Side-chain changes in a minibinder against a bS18 acetyltransferase

The target was the [ribosomal protein bS18]-alanine N-acetyltransferase of Actinomycetes, an enzyme that acetylates the N-terminus of ribosomal protein bS18.

Target sequence: MNIRDAEPADLDAIWEIERAVFGAEAWSREMMREELHADHRRYVVLVDEADEVRGYAGLLVIGDESDIQTIAVDPGTRGGGCGRALMNTLLDTAAERGATQTFLEVRADKPVPRALYASLGFAEIGIRPRYYQPDDVDAIVMRLDMKERR

Starting minibinder, 74 residues: MSIFQRLLEMHERGVPRAEIIAVIRARLRELDEEGDDDDPAVRRERKQLKRLLGMYERPGARSPYLLLKHYAKQ

Structure prediction before any mutation:
Amino acid sequence: MNIRDAEPADLDAIWEIERAVFGAEAWSREMMREELHADHRRYVVLVDEADEVRGYAGLLVIGDESDIQTIAVDPGTRGGGCGRALMNTLLDTAAERGATQTFLEVRADKPVPRALYASLGFAEIGIRPRYYQPDDVDAIVMRLDMKERR
Amino acid sequence: MSIFQRLLEMHERGVPRAEIIAVIRARLRELDEEGDDDDPAVRRERKQLKRLLGMYERPGARSPYLLLKHYAKQ
Repeated sequence: MNIRDAEPADLDAIWEIERAVFGAEAWSREMMREELHADHRRYVVLVDEADEVRGYAGLLVIGDESDIQTIAVDPGTRGGGCGRALMNTLLDTAAERGATQTFLEVRADKPVPRALYASLGFAEIGIRPRYYQPDDVDAIVMRLDMKERR
Repeated sequence: MSIFQRLLEMHERGVPRAEIIAVIRARLRELDEEGDDDDPAVRRERKQLKRLLGMYERPGARSPYLLLKHYAKQ
């Protein structure tokens, strides 16, 4: 497994994972296409030895703040620290670009991602009640002070 | 006060997503009906509003907040 910058040719593979992981809340192909080249972002892909896309993640950095826009791993590729590797790549970029804080939002009903983020030093700082629809799930807001990154 | 400052206040107060979407859509209609397409500021506002609209309509794992704060400072 290796991590590299996302390229235009990766779009369909990324979007297939997006749909599989996020279902009804998945971005459209057009939104994803626009996001891959938008200012202030870095999108990366996790690829196997055959250069097949198995995951992706995206970061937004503006000033001294950054935000983990998305992170997803193909359901058939779970294990081996793939989520952590993607997160560390994005956090390395955030630090390089001068971010002192990194934020993310995560579904309250996703304990595995929440535990991963906590292990990296993220702390829960708030909720947005019933943010995810139609299933009425809270968004948990998490914050990392980059000096306290683990 | 700019549309982005209004949207930011709504987001920070916990206003329901559907109401924020409605405000964005109303502003987009105003720009389509009355905006000068040759004005770079009008083009920028429309693009930024469409980006936020997409994020509110299908958030996935994404938050519009940092981007909205950025737009509100312009």

The site on the target spanned helices bearing the acidic E18 and E35, strands bearing L60, I62, E65, D67, Q69, T70, E105 and R128, and loops bearing E25 and the aromatic W27, Y131 and Y132. All structures here were computed, and each reported effect reflects a model's rating of the predicted interface, with nothing measured. Each variant was made by mutating the parent sequence, meaning the best binder up to that point.

1. R17W came out behind in the prediction. In the binder's second helix, R17 had rested against target Y131 and hydrogen-bonded to its backbone. Tryptophan kept the contact but lost the bond, and binder H11, A61 and S63 lost their packing against target R128, F22 and E105, respectively. A long, flexible hydrogen-bond donor probably suited this spot better than a rigid ring.

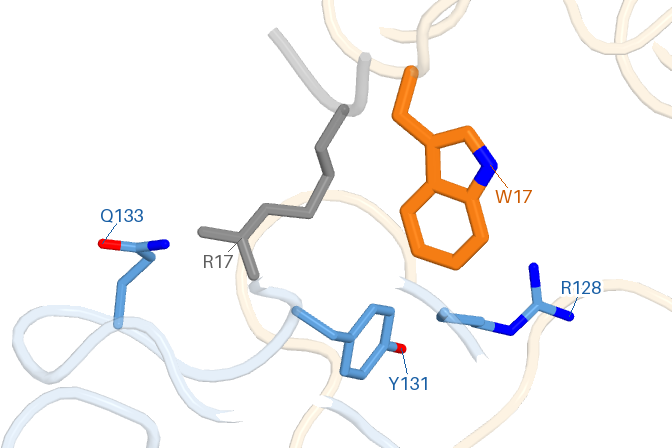
R17W is shown near target R128, Y131 and Q133, with the old side chain in gray, the new one in orange and target residues in blue. Dashes in these pictures mark polar contacts in a single prediction; the text goes by what most predictions agree on, which may be fewer bonds.

2. L66S was strongly disfavored by the calculation. From the binder's fourth helix, leucine had spread across target strand residues L60, I62, E65, S66 and D67, whereas serine reached only D67. The large setback suggested that covering the nonpolar L60 and I62 mattered greatly, a job for which serine is too short and too polar.

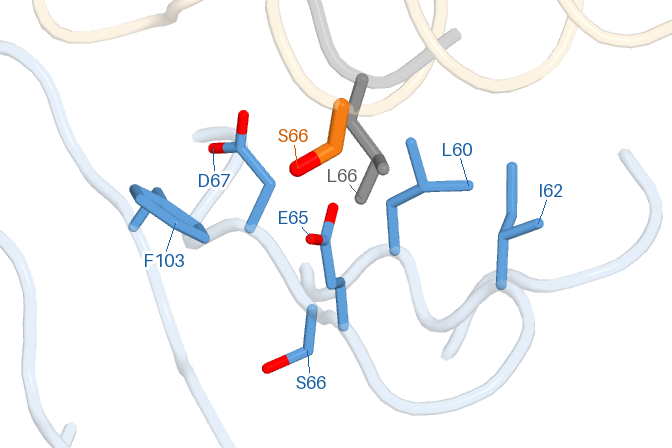
L66S is shown with target L60, I62, E65, S66 and D67.

3. S63A/K69I fell behind the parent sequence in the prediction. Binder loop residue S63 gave up its hydrogen bond to target E105, and the alanine lay against target D67 instead. In the fourth helix, isoleucine had no lasting contact to replace the salt bridge from K69 to target E65. New packing between binder L67 and target L60 evidently did not compensate, though the cost could not be assigned to either mutation alone.

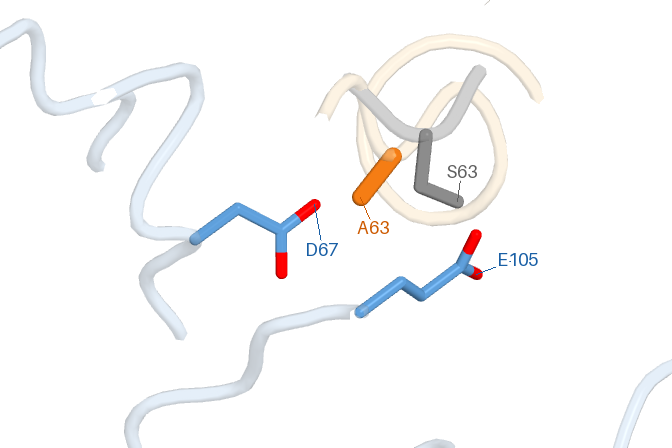
S63A is shown with target D67 and E105.

4. The calculation disfavored R51I/R58V. In the binder's third helix, position 51 lost its salt bridge to target E35 and only grazed target R41. In the following loop, R58 had leaned on target E25 and used its backbone to hydrogen-bond to target W27; valine touched W27 without that bond. Binder A61 also lost its packing against target F22. Either mutation, or both, could have been responsible.

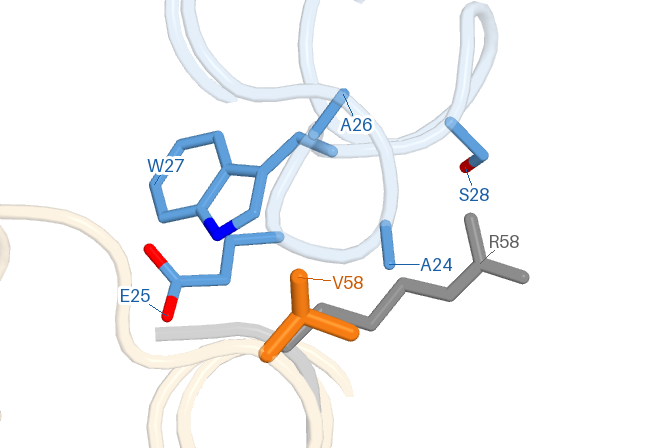
R58V is shown beside the target stretch from A24 to S28.

5. R62W came out behind in the prediction. This binder loop arginine had formed a salt bridge with target E18 while lying against target W27, Q69 and T70. Tryptophan kept that packing and extended it to target M32, E35 and Y43, but lost the charge pairing. Hydrogen bonds shifted too: binder G54 and L66 gained backbone bonds to target W27 and D67, while binder R58 and S63 lost their bonds to target W27 and E105. Broader contact apparently could not replace the original polar arrangement.

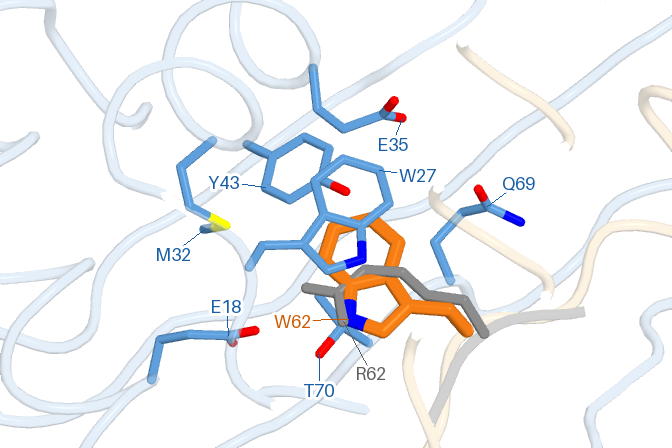
R62W is shown among target E18, W27, M32, E35, Y43, Q69 and T70.

6. R51Y left the prediction about level. Arginine had paired with target E35 but also sat near the positive target R41. Tyrosine only brushed these residues and target M31, E34 and A38. Removing an attraction and a repulsion together may have balanced out, and the parent sequence kept R51.

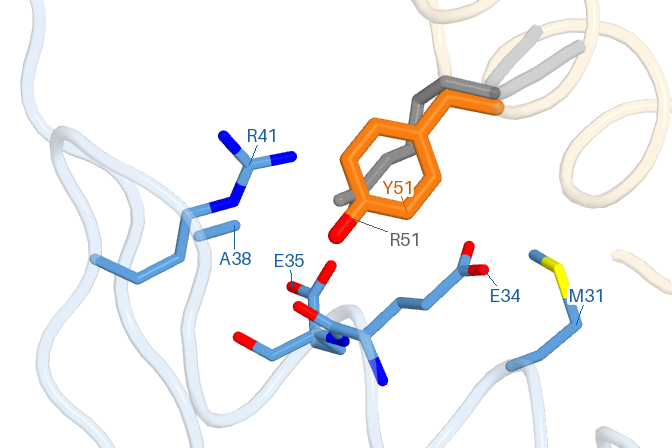
R51Y is shown with target M31, E34, E35, A38 and R41.

7. S63Y was neither favored nor disfavored by the calculation. Tyrosine lay against target F103 and E105 without serine's hydrogen bond to E105, and the salt bridge from binder R51 to target E35 also disappeared. The ring's added surface may have offset those losses, so the serine bond did not appear indispensable. The mutation was not kept.

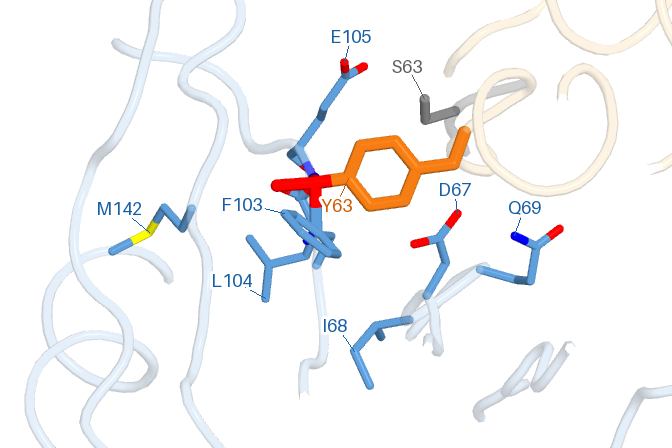
S63Y is shown with target D67, Q69, F103 and E105.

8. H70Y came out roughly even with the parent sequence. In the binder's fourth helix, tyrosine preserved histidine's contact with target I62 and added packing and a hydrogen bond to target H40. The contacts did not explain why these additions brought no predicted gain, and H70 stayed.

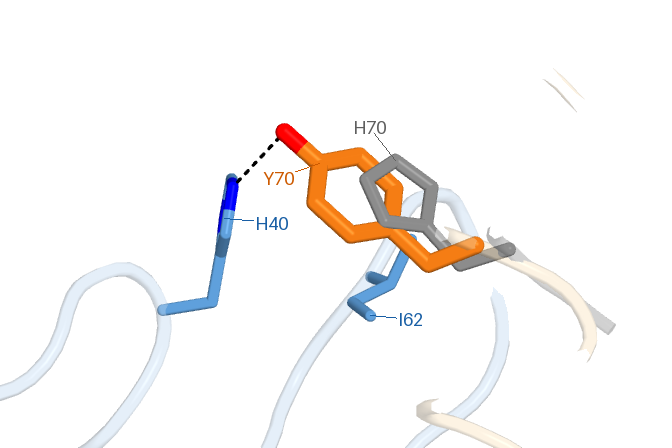
H70Y is shown with target H40 and I62.

9. R58N made little difference to the prediction. Asparagine traded contact with target E25 for contact with target A26 and a hydrogen bond to that residue's backbone. The bond from the binder's own backbone to target W27 survived, suggesting that main-chain placement mattered more here than side-chain length or charge. R58 was retained.

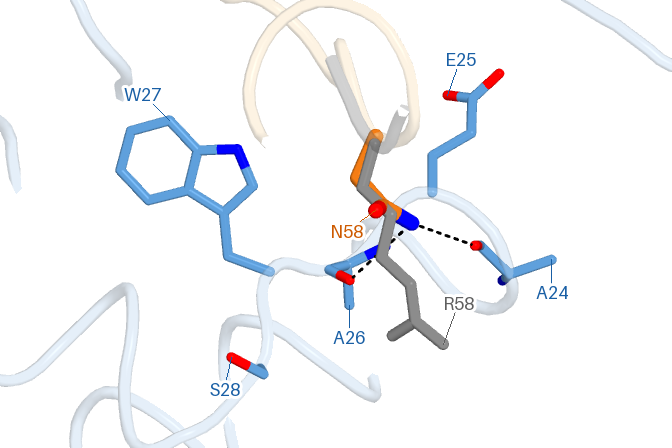
R58N is shown with target E25, A26 and W27.

10. R62V was disfavored by the calculation. Valine still touched target W27 and Q69, but it neither reached target T70 nor paired with target E18. A small nonpolar residue and a large aromatic one had now both fallen behind at this loop position, pointing to the salt bridge as the likely common loss.

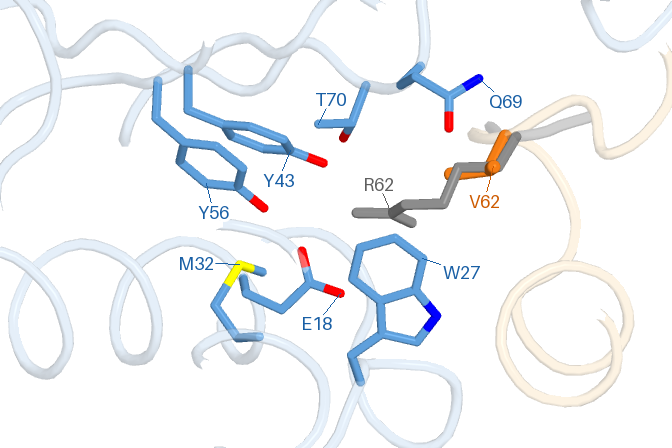
R62V is shown with target E18, W27, Q69 and T70.

11. With K69R, the prediction stayed about the same. Arginine formed a salt bridge from the fourth helix to target E65, just as lysine had. Either positive side chain seemed able to serve this acidic partner, and the parent sequence kept lysine.

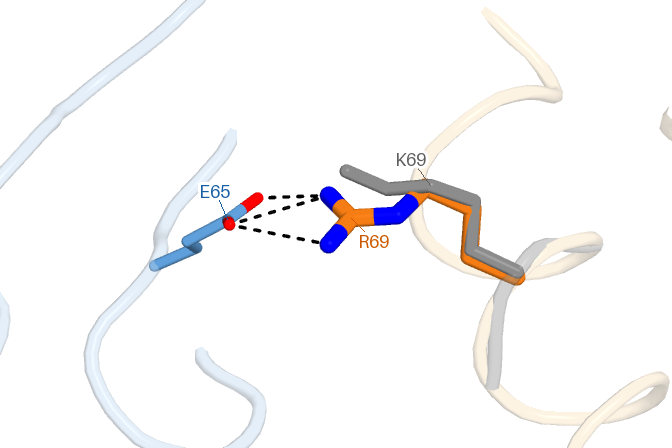
K69R is shown with target E65.

12. Y56Q/H70L came out behind in the prediction. Binder Y56, in the third helix, had lightly touched target Y131, while glutamine made no persistent contact. Leucine at 70 still met target I62. Elsewhere, binder R17 and P59 lost packing against target Y131 and Y132, while binder M55 and L67 gained it against target M31 and L60. Loosening around the target's tyrosines was a plausible cause, but neither mutation was tested alone.

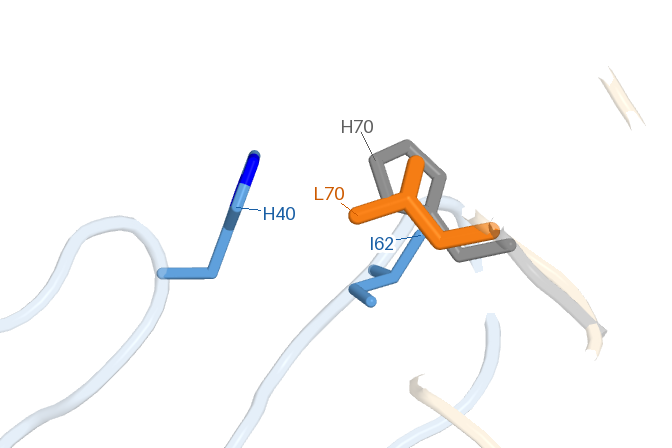
H70L is shown with target H40 and I62.

13. The calculation disfavored R51N/R62L. Asparagine at 51 only skimmed target E35 and R41, and leucine at 62 kept target W27 and Q69 as neighbors, so both original salt bridges were gone. Binder R58 took over the pairing with target E18 but lost its backbone bond to W27, and binder P59 and A61 lost packing against target Y131 and F22. The result fit the other replacements of R62, although R51N may have contributed.

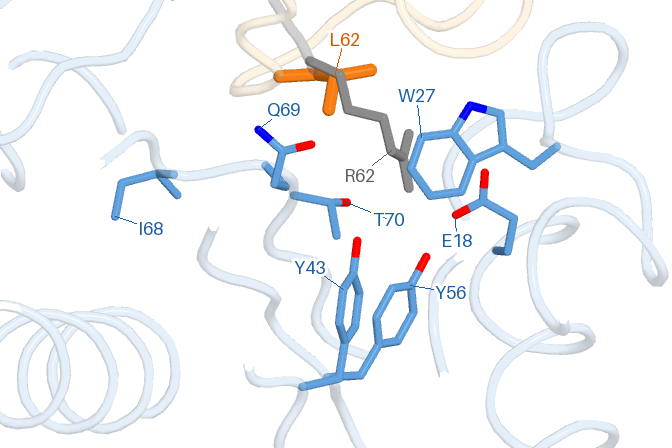
R62L is shown with target E18, W27, Q69 and T70.

14. G14N came out ahead in the prediction. Glycine, in the loop between the binder's first two helices, had made no lasting contact with the target. Asparagine hydrogen-bonded to target R128, already a partner of binder H11. An amide oxygen is a good acceptor for arginine, and this added bond probably explained the gain. G14N entered the parent sequence.

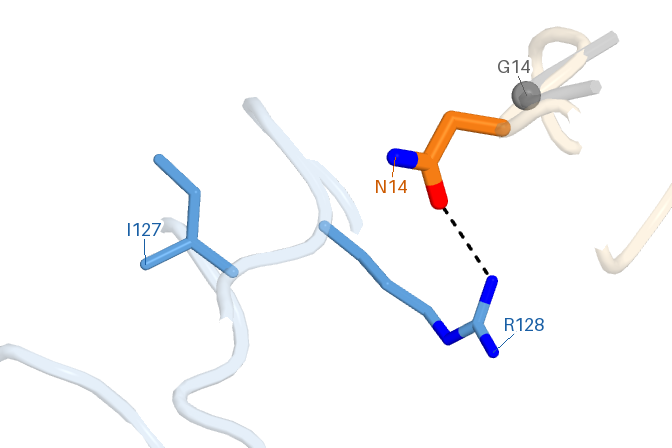
G14N is shown with target I127 and R128.

15. Y56F/A61G was favored by the calculation over the G14N parent sequence. Phenylalanine at binder position 56 grazed target Y131 much as tyrosine had. In the loop, A61 had pressed against target F22, whereas glycine made only light contact with target F22, Q69, E105 and Y132. Binder N14 gained contact with target P129, and binder R62 lost a main-chain hydrogen bond with target Q69. These contacts offered no clear explanation, and neither mutation could be credited separately. Both were carried forward.

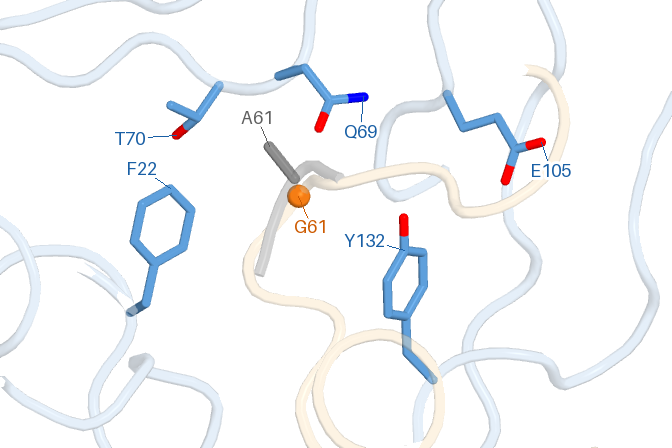
A61G is shown with target F22, Q69, T70, E105 and Y132.

16. R58K came out about level in the prediction. In the current parent sequence, arginine lay along target E25 and hydrogen-bonded to the backbone of target A26. Lysine lost both interactions but kept its own backbone bond to target W27. As with asparagine, the side chain seemed replaceable while that bond held. R58 remained.

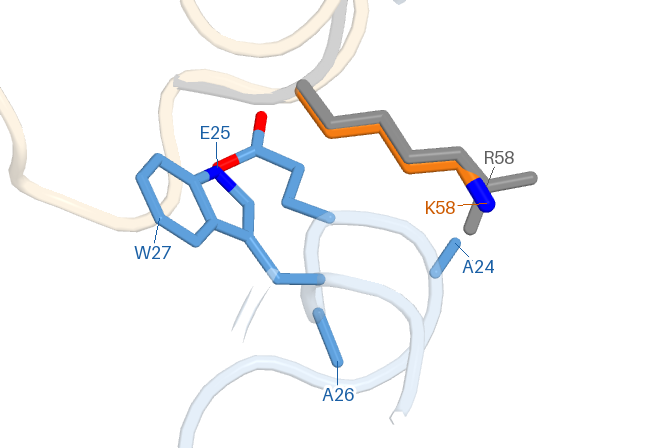
R58K is shown with target A24, E25, A26 and W27.

17. The calculation favored G60A. This binder loop glycine had only skimmed target F22, E25 and T70. Alanine settled against F22 and E25 and made a backbone hydrogen bond to E25, although binder L67 lost contact with target R41. The methyl group probably filled a small gap beside the aromatic ring and may also have steadied the loop. G60A joined the parent sequence.

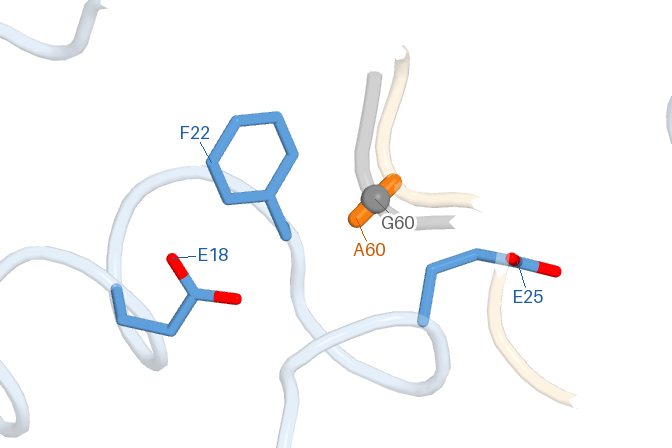
G60A is shown with target E18, F22 and E25.

18. M55Y left the prediction essentially unchanged. Methionine in the binder's third helix had rested on target W27. Tyrosine kept that contact, reached target M31, E35 and Q69, and hydrogen-bonded to E35 and Q69. Binder R62 gained packing against Q69, while binder S63 lost its backbone bond to it. That loss, or the cost of burying polar groups, may have canceled the gains, and M55 stayed.

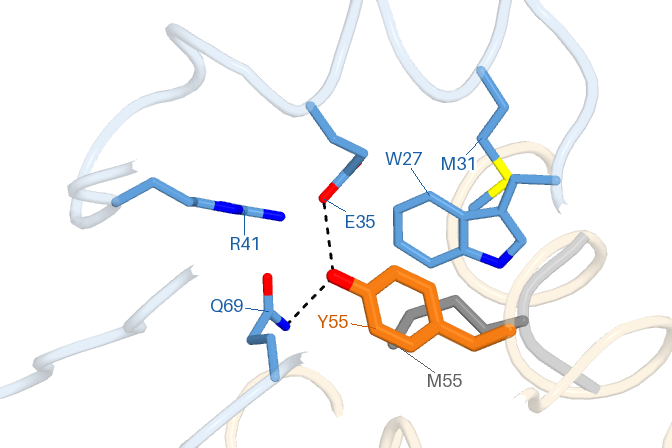
M55Y is shown with target W27, M31, E35, R41 and Q69.

The best design overall carried G14N/Y56F/G60A/A61G. It came out far ahead of the starting minibinder in the prediction, and its interface was modelled with confidence.

Final sequence: MSIFQRLLEMHERNVPRAEIIAVIRARLRELDEEGDDDDPAVRRERKQLKRLLGMFERPAGRSPYLLLKHYAKQ

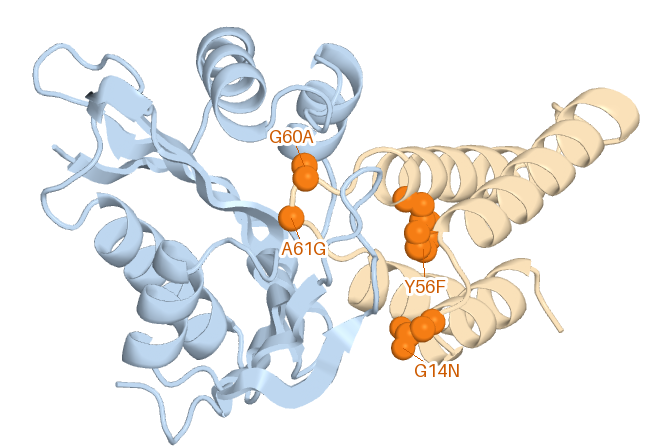
The whole final complex is shown with the target in pale blue, the binder in pale orange and the side chains that differ from the start as orange spheres.

Taken together, the predictions favored a binder with a substantial nonpolar side chain, leucine, at 66 over target L60 and I62, arginine at 62 paired with target E18, and arginine at 17 bonded to the backbone of target Y131. They also favored asparagine at binder position 14 facing target R128, alanine at 60 against target F22 and E25, and binder F56 and G61 as a pair.

Other binder positions had more latitude. Position 58 accepted asparagine or lysine with its backbone bond to target W27 intact, and 69 accepted either lysine or arginine opposite target E65. Tyrosine was tolerated at 51, 55, 63 or 70 but brought no predicted advantage, even where it added contacts. The predictions argued most strongly against a small polar residue at binder position 66, and also against uncharged replacements at 62, tryptophan at 17, and the combinations S63A/K69I, R51I/R58V and Y56Q/H70L.